# Antibody variants against a Sigma-70 family RNA polymerase sigma factor from *Actinoplanes italicus*

Target sequence: MPDVRVDSVDGPVTQRAAMLSALSALTSRQRAVIVLRFFCDLSVEQAAVELNCTAGTVKSQTSKALQAMRTAMTGEEAEVHRG

Starting Fv, numbered sequentially along each chain: VH: QVQLQESGAELVRPGASVKLSCKASGYTSTDYFFNWVKQRPGQGLEWIGNITLSTGKTNYNQKFKDKATLTVDKSSNTAYIQLSSPTSEDSAVYYCTRPSEDIEYWGQGTTLTVSA VL: DIQLTQSPALMSASPGEKVTMTCSASSSDVDIYWYQQKPRSSPKPWIYLASNLASGVPARFSGSGSGTSYSLTISSMEAEDAATYYCQQNFLRGTTFGGGTKLELK

In silico complex, binder last:
Amino acid sequence: MPDVRVDSVDGPVTQRAAMLSALSALTSRQRAVIVLRFFCDLSVEQAAVELNCTAGTVKSQTSKALQAMRTAMTGEEAEVHRG
Amino acid sequence: QVQLQESGAELVRPGASVKLSCKASGYTSTDYFFNWVKQRPGQGLEWIGNITLSTGKTNYNQKFKDKATLTVDKSSNTAYIQLSSPTSEDSAVYYCTRPSEDIEYWGQGTTLTVSA
Amino acid sequence: DIQLTQSPALMSASPGEKVTMTCSASSSDVDIYWYQQKPRSSPKPWIYLASNLASGVPARFSGSGSGTSYSLTISSMEAEDAATYYCQQNFLRGTTFGGGTKLELK
């Protein structure tokens, strides 16, 4: 990405580190869903075929994974602010 | 109306190759894989493996890797399971399943009897 | 490599009794499905994603649980509920079934 103005203490490097840490908090099963859905841009149905499960399971695991990532990223940001 | 029609009951001698089929109909083509499940008389359900219709890619339960071979015919929406060198332990009902949306649909099952 | 353990293996209930059976998973990252099977019939989808009743399932059935512990409950036993119930997970290129709970009418 082109250079952007950094307006906060949490620069791009800190956010990337938090996201990478959040990804490592996922189980390998949850990470597979996130990778297929958002890094490979597969639909729910395409991911279900790739993972050999129902579309409902893909939706459920995606929701659980995103919540776990959100919690881990919030925890990382709180830790940085205290530190 | 989603349906999985499995082939009829089979009686075979030990060692005689056998191939069972499962034809899917009524799907909107959003689901691309079949599972095969074994159930011996009075026993629970055992997953054998699955096969993706569009690619033919398979995943097998390690227990069945040397017993079962899964194939598909994409043009007829039909999945097959071939059992090598059947023994009396292979006598069972064989189910095919295919997921759709939130649940898996099940075929009626094919009874295989391997006689002495 | 998920293992599912169902308890009890066998149980009986009289009409009107509350029935509860359990499914324990070896990992907390599962989505649990339940099936009902009667003799000489294929398993029927019964509960999906732990708590949602499949189409046509009577309201006296419910599913609950999270993490590694799940249950199927019948609020008031009826004769037609006598069957074997299996739990299942089908995530990440494989399927695992529990050993089943056989529910008999007493």
């Amino acid at each position: 990405m082109p250079d952007v103005r950094v307006d906060s203490v949490d620069g791009p490097v800190t956010q990337r580190a938090a996201m990478l840490s959040a990804l490592s908090a996922l189980t390998s099963r949850q990470r597979a869903v996130i990778v297929l859905r958002f890094f490979c841009d597969l639909s729910v149905e395409q991911a279900a075929v790739e993972l050999n499960c129902t579309a409902g399971t893909v939706k459920s695991q995606t929701s659980k994974a995103l919540q776990a990532m959100r919690t881990a990223m919030t925890g990382e940001e709180a830790e940085v602010h205290r530190g | 109306q989603v349906q999985l029609q499995e082939s009829g009951a089979e009686l075979v001698r030990p060692g005689a190759s056998v191939k069972l089929s499962c034809k899917a109909s009524g799907y909107t083509s959003t689901d691309y894989f079949f599972n095969w499940v074994k159930q011996r008389p009075g026993q629970g359900l055992e997953w054998i493996g699955n096969i993706t219709l569009s690619t033919g890619k398979t995943n097998y339960n390690q227990k069945f890797k040397d017993k079962a071979t899964l194939t598909v015919d994409k043009s007829s929406n039909t999945a097959y399971i071939q059992l090598s060198s059947p023994t009396s332990e292979d006598s069972a009902v064989y189910y095919c399943t295919r997921p759709s949306e939130d649940i898996e649909y099940w075929g009626q099952g094919t009874t295989l009897t391997v006689s002495a | 490599d998920i293992q599912l353990t169902q308890s009890p293996a066998l149980m009986s209930a009289s009409p009107g009794e509350k029935v509860t059976m359990t499914c324990s998973a070896s990992s907390s990252d599962v989505d649990i499905y339940w099936y009902q099977q009667k003799p000489r019939s294929s398993p029927k989808p019964w509960i999906y994603l732990a708590s949602n009743l499949a189409s046509g399932v009577p309201a006296r059935f419910s599913g609950s649980g999270s993490g590694t512990s799940y249950s199927l409950t019948i609020s008031s036993m009826e004769a037609e509920d006598a069957a074997t119930y299996y739990c299942q997970q089908n995530f990440l290129r494989g399927t695992t079934f529990g050993g089943g709970t056989k529910l008999e009418l007493k």

All structures and binding outcomes here come from prediction, not measurement.

## Variant 1

Q: VH Y32 (CDR-H1) and I103 (CDR-H3) graze target V49 and T54, respectively. VL Y33 (CDR-L1) hydrogen-bonds to target T54 and T57, and VL R93 (CDR-L3) pairs backbones with target L51. What follows from VH Y32->W and I103->V with VL Y33->R and R93->K?

A: Computed binding goes down, so the starting design remains the parent. VL R33 keeps only the T57 bond, VH V103 still grazes T54, and VH W32 and VL K93 make no lasting contact. A flexible arginine may bridge the two threonines less well than tyrosine.

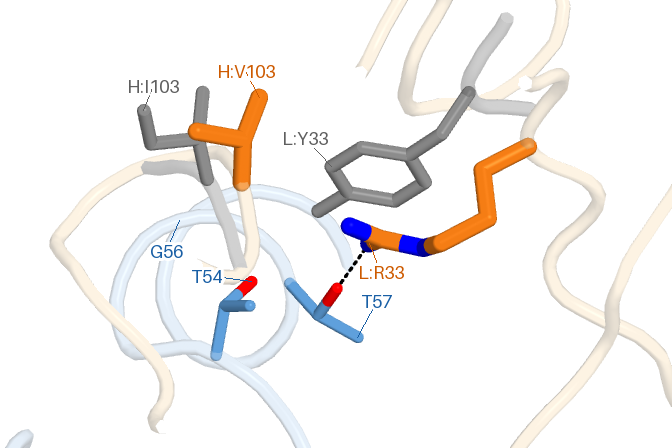
VL Y33->R and VH I103->V near target T54, G56 and T57, with old side chains gray, new ones orange and target residues blue. Only one of the repeated predictions is pictured each time, with dashes for its possible hydrogen bonds; the discussion ignores those that don't recur across predictions.

## Variant 2

Q: In CDR-L3, VL F91 lies against target R29, V33, L51, C53, T57 and Q61, and its backbone bonds to R29. How does F91->R fare alongside VL R93->I, at the backbone link to target L51?

A: The pair sends computed binding down. VL R91 packs only against target R29, and VL I93 merely brushes L51. A charged side chain probably suits this partly hydrophobic patch poorly.

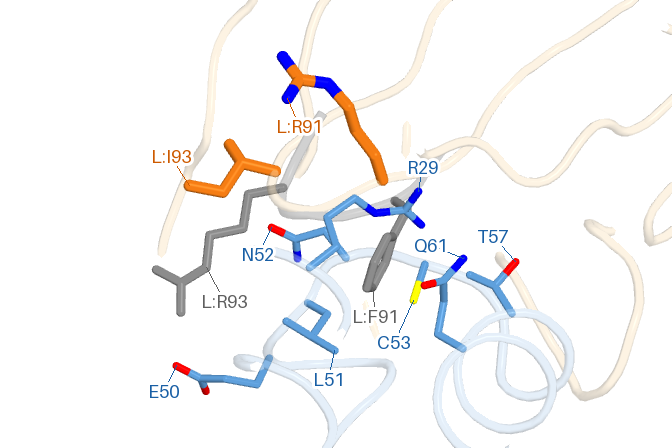
VL F91->R and R93->I with target R29, L51, C53 and T57.

## Variant 3

Q: VH P99 (CDR-H3) rests on target T54, and VL L49 (CDR-L2) on target G56. What if VH P99->A and VL L49->P join VL Y33->F, at the threonine bridge, and VL F91->L, at the hydrophobic patch?

A: Computed binding goes far down, and no reliable pose emerges. Phenylalanine lacks the bridging hydroxyl and leucine is smaller than the ring it replaces, but the four effects cannot be separated.

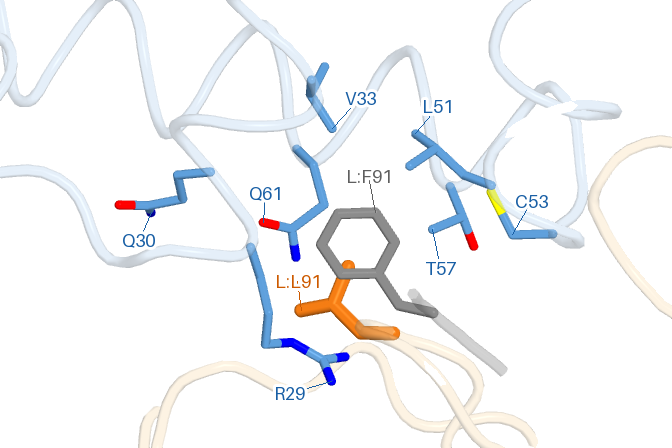
VL F91->L laid onto the parent's pose, near target R29, V33, L51 and C53.

## Variant 4

Q: VL D29 (CDR-L1) hydrogen-bonds to target T27 and forms a salt bridge with target R29, which VL F91 and L92 (CDR-L3) also touch. What comes of VL D29->Y, F91->L and L92->N?

A: Down goes computed binding. VL Y29 touches target T27, Q30 and Q61 without the salt bridge, and VL N92 stays against R29. VL L91 no longer packs against V33, L51 or C53, a plausible cost of removing the ring.

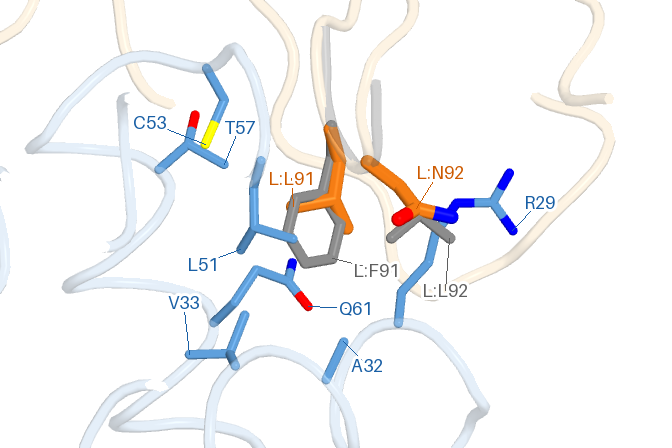
VL F91->L and L92->N with target R29, V33, L51 and C53.

## Variant 5

Q: VH N50 (CDR-H2) sits against target N52, and VL N90 (CDR-L3) against target C53. How does the interface take VH N50->R with VL N90->D?

A: Computed binding goes down steeply, with no dependable pose. Both replacements bring charge to a neutral target loop, where burying it may be costly.

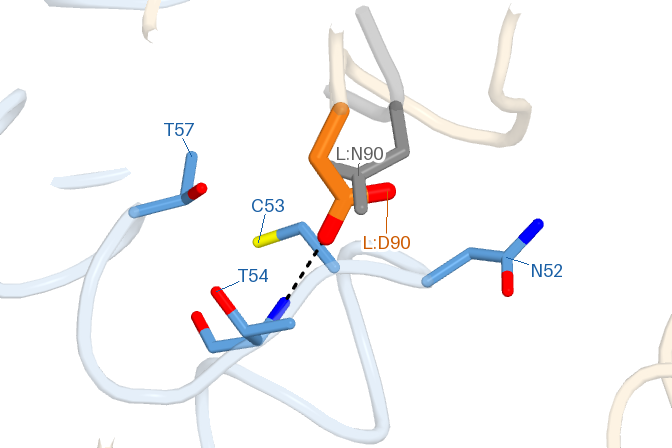
VL N90->D beside target N52, C53, T54 and T57.

## Variant 6

Q: VL D29 holds target T27 and R29, while VL L92 leans on that same arginine. What do VL D29->S and L92->Q do?

A: Computed binding holds about level, and the parent stays. VL S29 trades its old contacts for a backbone hydrogen bond to target Q61, and VL Q92 pairs backbones with target L51. Either this salt bridge is dispensable or the new bonds offset its loss.

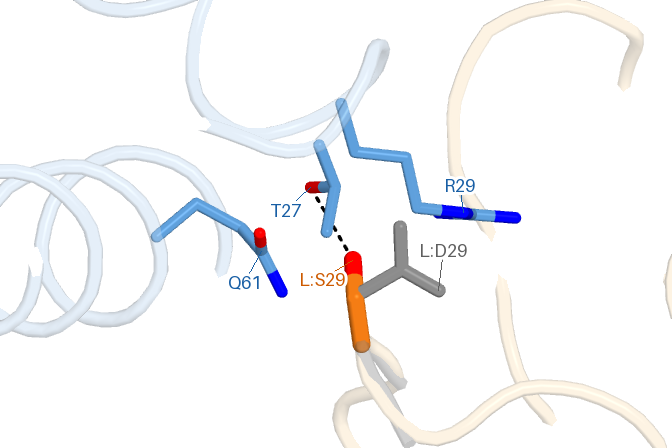
VL D29->S with target T27, R29 and Q61.

## Variant 7

Q: VL Q89 (CDR-L3) hydrogen-bonds to target R29, and VH P99 meets target T54. Where do VL Q89->R and VH P99->A lead?

A: They take computed binding down and leave the pose uncertain. The new arginine may repel target R29, while alanine may loosen CDR-H3.

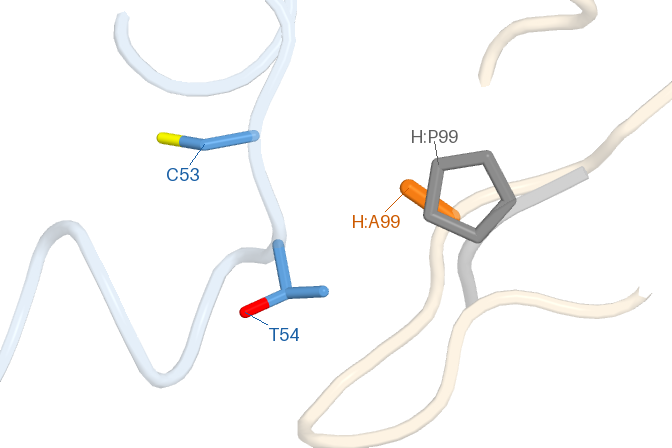
VH P99->A beside target C53 and T54.

## Variant 8

Q: VH F33 (CDR-H1) covers target V49, N52 and C53, and VL V30 (CDR-L1) skims target Q61 and K64. What happens with VH F33->Y and VL V30->L?

A: Computed binding goes up, and this variant becomes the parent. VH Y33 keeps its packing on N52 and C53 and hydrogen-bonds to the C53 backbone, presumably through its added hydroxyl. The longer VL L30 reaches target R29, and its backbone bonds to K64. Either replacement could explain the gain, which comes even though VL D29 loses its salt bridge.

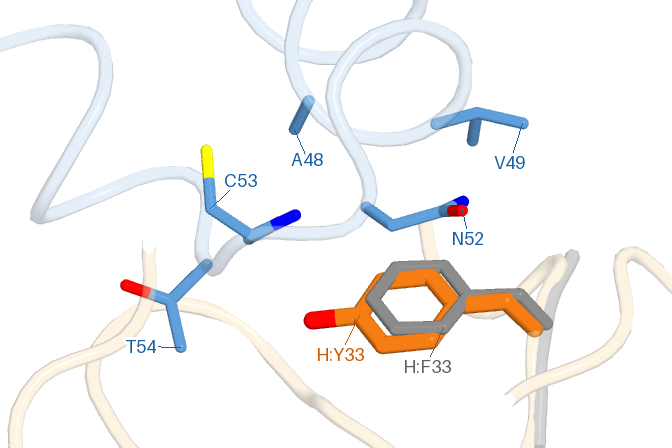
VH F33->Y with target V49, N52, C53 and T54.

## Variant 9

Q: VH T52 (CDR-H2) now hydrogen-bonds to target N52. VH I103 still grazes target T54, and VL Y33 bridges T54 and T57. What is the effect of VH T52->E and I103->V with VL Y33->K?

A: Computed binding goes down sharply, and the model settles on no clear pose. Losing the tyrosine's bridge is one possible cause, and putting two charges against neutral residues is another.

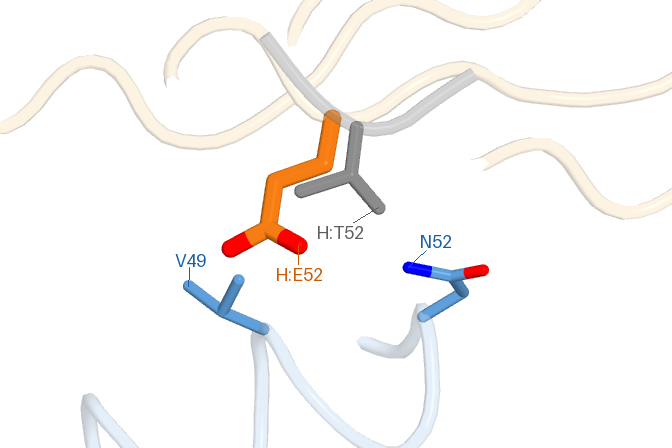
VH T52->E laid onto the parent's pose, near target V49 and N52.

## Variant 10

Q: VH S29 (CDR-H1) and VL N52 (CDR-L2) have no regular target contact, while VL N90 touches target C53. What results from VH S29->Y with VL N52->K and N90->M?

A: With these three, computed binding goes up, giving a new parent. VL M90 packs against target C53 and T54, VH Y29 reaches target E45, and VL K52 stays uninvolved. VL F91 also gains target A32. Methionine's flexible, nonpolar chain may improve packing enough to outweigh several lost VH contacts with target N52, though it is not tested alone.

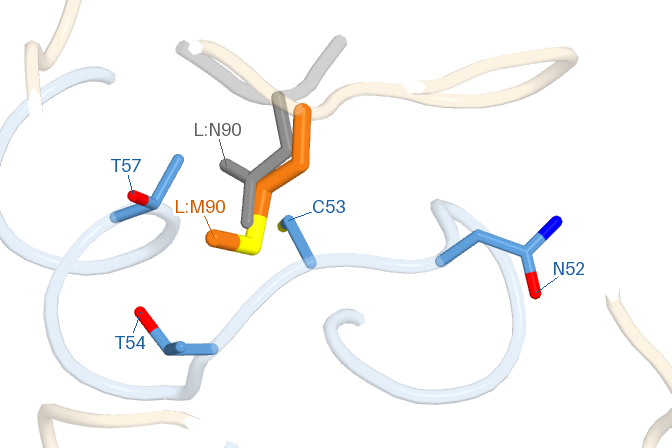
VL N90->M with target N52, C53, T54 and T57.

## Variant 11

Q: VH N50 now only brushes target N52, while VL L92 packs against target L51 and makes backbone bonds to L51 and N52. VH S100 (CDR-H3) and VL R93 lack stable contacts. How do VH N50->T and S100->Y fare with VL L92->S and R93->D?

A: Computed binding goes up, and all four carry forward into the parent. VL D93 forms a salt bridge with target R29, so reversing this charge is a likely contributor. VH T50 packs against N52, and VL S92 retains the L51 contacts. VH Y100 makes no steady contact, but nearby VH D102 gains a bond to the target G56 backbone.

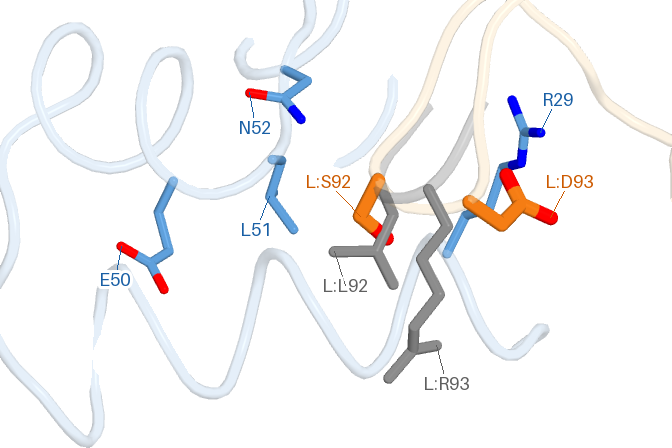
VL L92->S and R93->D with target R29, E50, L51 and N52.

## Variant 12

Q: VH T52 lightly touches target V49 and N52, and VL F91 spans target R29, A32, V33, L51, C53 and T57. What about VH T52->A with VL F91->Q?

A: Computed binding goes a long way down. VL Q91 hydrogen-bonds to and packs against R29 alone, and VH A52 loses touch with the target. One polar bond apparently cannot replace the ring's broad packing.

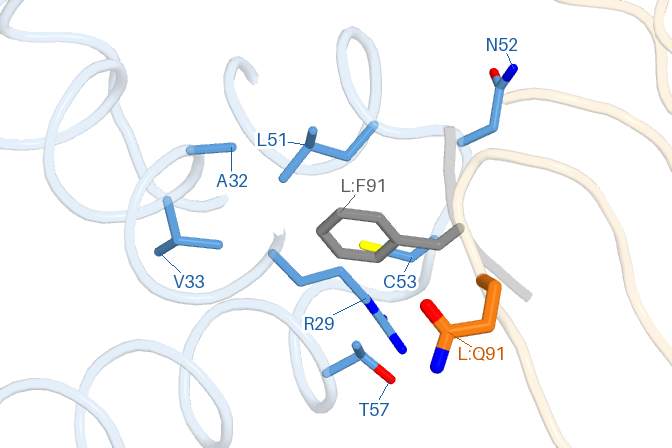
VL F91->Q with target R29, A32, V33, L51 and C53.

## Variant 13

Q: VL D31 (CDR-L1) packs against target T57, hydrogen-bonds to S60 and Q61, and forms a salt bridge with K64. VL L49 rests on target G56. What do VL D31->S and L49->F bring?

A: Computed binding goes far down, without a trustworthy pose. Serine lacks the charge to pair with K64, and phenylalanine may crowd the helix at G56.

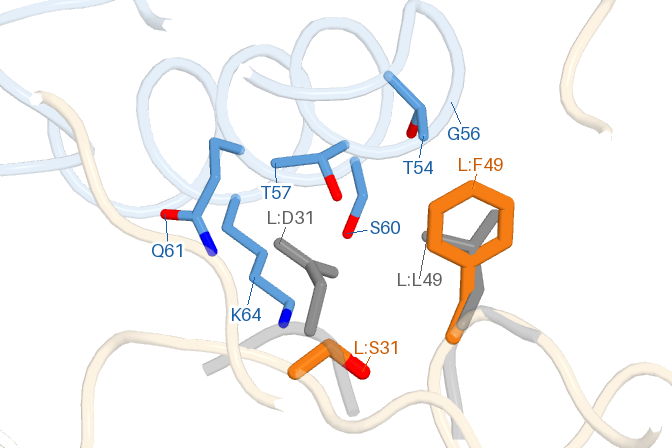
VL L49->F and D31->S laid onto the parent's pose, near target G56, S60, Q61 and K64.

## Variant 14

Q: VH T52 skims target V49 and N52, and VL Q89 hydrogen-bonds to target R29. How do VH T52->L and VL Q89->Y compare with the parent?

A: Computed binding goes down. VH L52 packs against V49, and VL Y89 against R29 without the hydrogen bond. Despite other new packing, VH Y33 loses its bond to target C53 and VL M90 leaves target T54, suggesting that the added bulk shifts the fit.

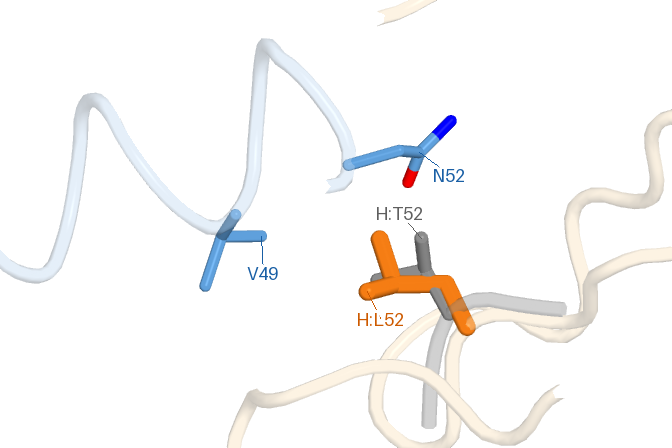
VH T52->L beside target V49 and N52.

## Variant 15

Q: VL D31 engages target T57, S60, Q61 and K64, while VL Q89 bonds to target R29. What follows from VL D31->N and Q89->L?

A: The result is computed binding that goes down heavily. VL N31 keeps every contact except the K64 salt bridge, and VL L89 lets go of R29. VH D102 also loses its bond to target G56. Similar shape seems insufficient without polar partners for the two basic residues.

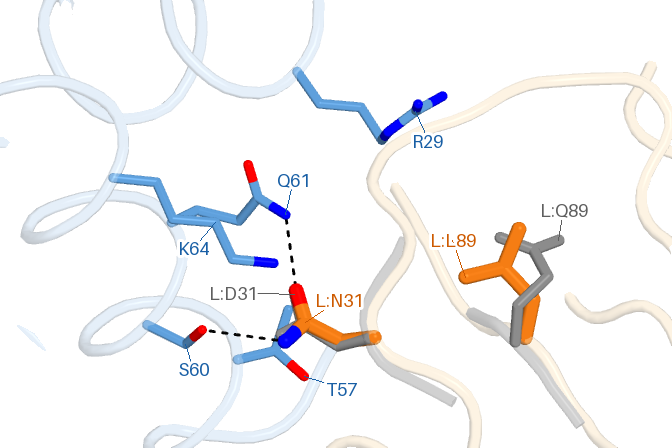
VL D31->N and Q89->L with target R29, S60, Q61 and K64.

## Variant 16

Q: VL L30 packs against target R29, while VL D93 and D31 form salt bridges with target R29 and K64, respectively. What happens with VL L30->G, D31->S and D93->Q?

A: Computed binding goes down markedly, and no pose is convincing. Removing both acids probably leaves the target's positive charges unmatched, and glycine gives up leucine's packing.

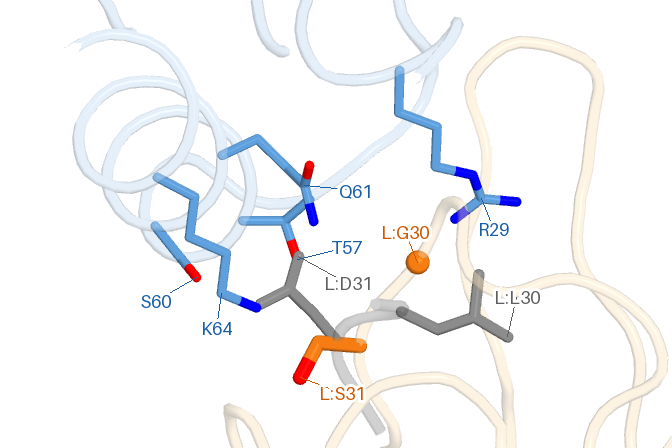
VL D31->S and L30->G laid onto the parent's pose, near target R29, Q61 and K64.

## What the predictions favor

Variant 11 is the best overall, with computed binding far above the start. It carries VH S29->Y, F33->Y, N50->T and S100->Y, plus VL V30->L, N52->K, N90->M, L92->S and R93->D.

Final sequence: VH: QVQLQESGAELVRPGASVKLSCKASGYTYTDYYFNWVKQRPGQGLEWIGTITLSTGKTNYNQKFKDKATLTVDKSSNTAYIQLSSPTSEDSAVYYCTRPYEDIEYWGQGTTLTVSA VL: DIQLTQSPALMSASPGEKVTMTCSASSSDLDIYWYQQKPRSSPKPWIYLASKLASGVPARFSGSGSGTSYSLTISSMEAEDAATYYCQQMFSDGTTFGGGTKLELK

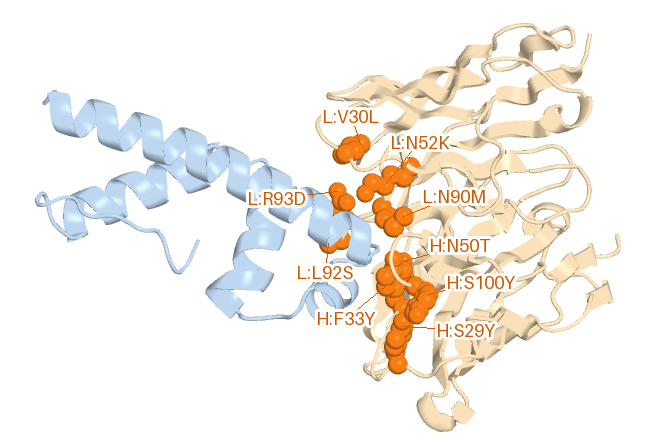
The final complex, with the target pale blue, the binder pale orange and side chains that differ from the start as orange spheres.

Every variant combines replacements, so individual preferences are inferred. The predictions favor an aromatic ring at VL 91 across target A32, V33, L51 and C53, with methionine at VL 90 against C53 and T54. They favor tyrosines at VL 33, bridging target T54 and T57, and at VH 33, bonding to the target C53 backbone. Target K64 appears to want aspartate at VL 31, while target R29 suits glutamine at VL 89, aspartate at VL 93 and leucine at VL 30. CDR-H3 secures target A55 and G56 through backbone bonds from VH E101 and a further bond from VH D102.

VL 29 and 92 appear more tolerant of change. The predictions argue against removing the VL 91 ring or VL 33 tyrosine, neutralizing VL D31, replacing VL Q89, and placing charges against the target loop from N52 to T54.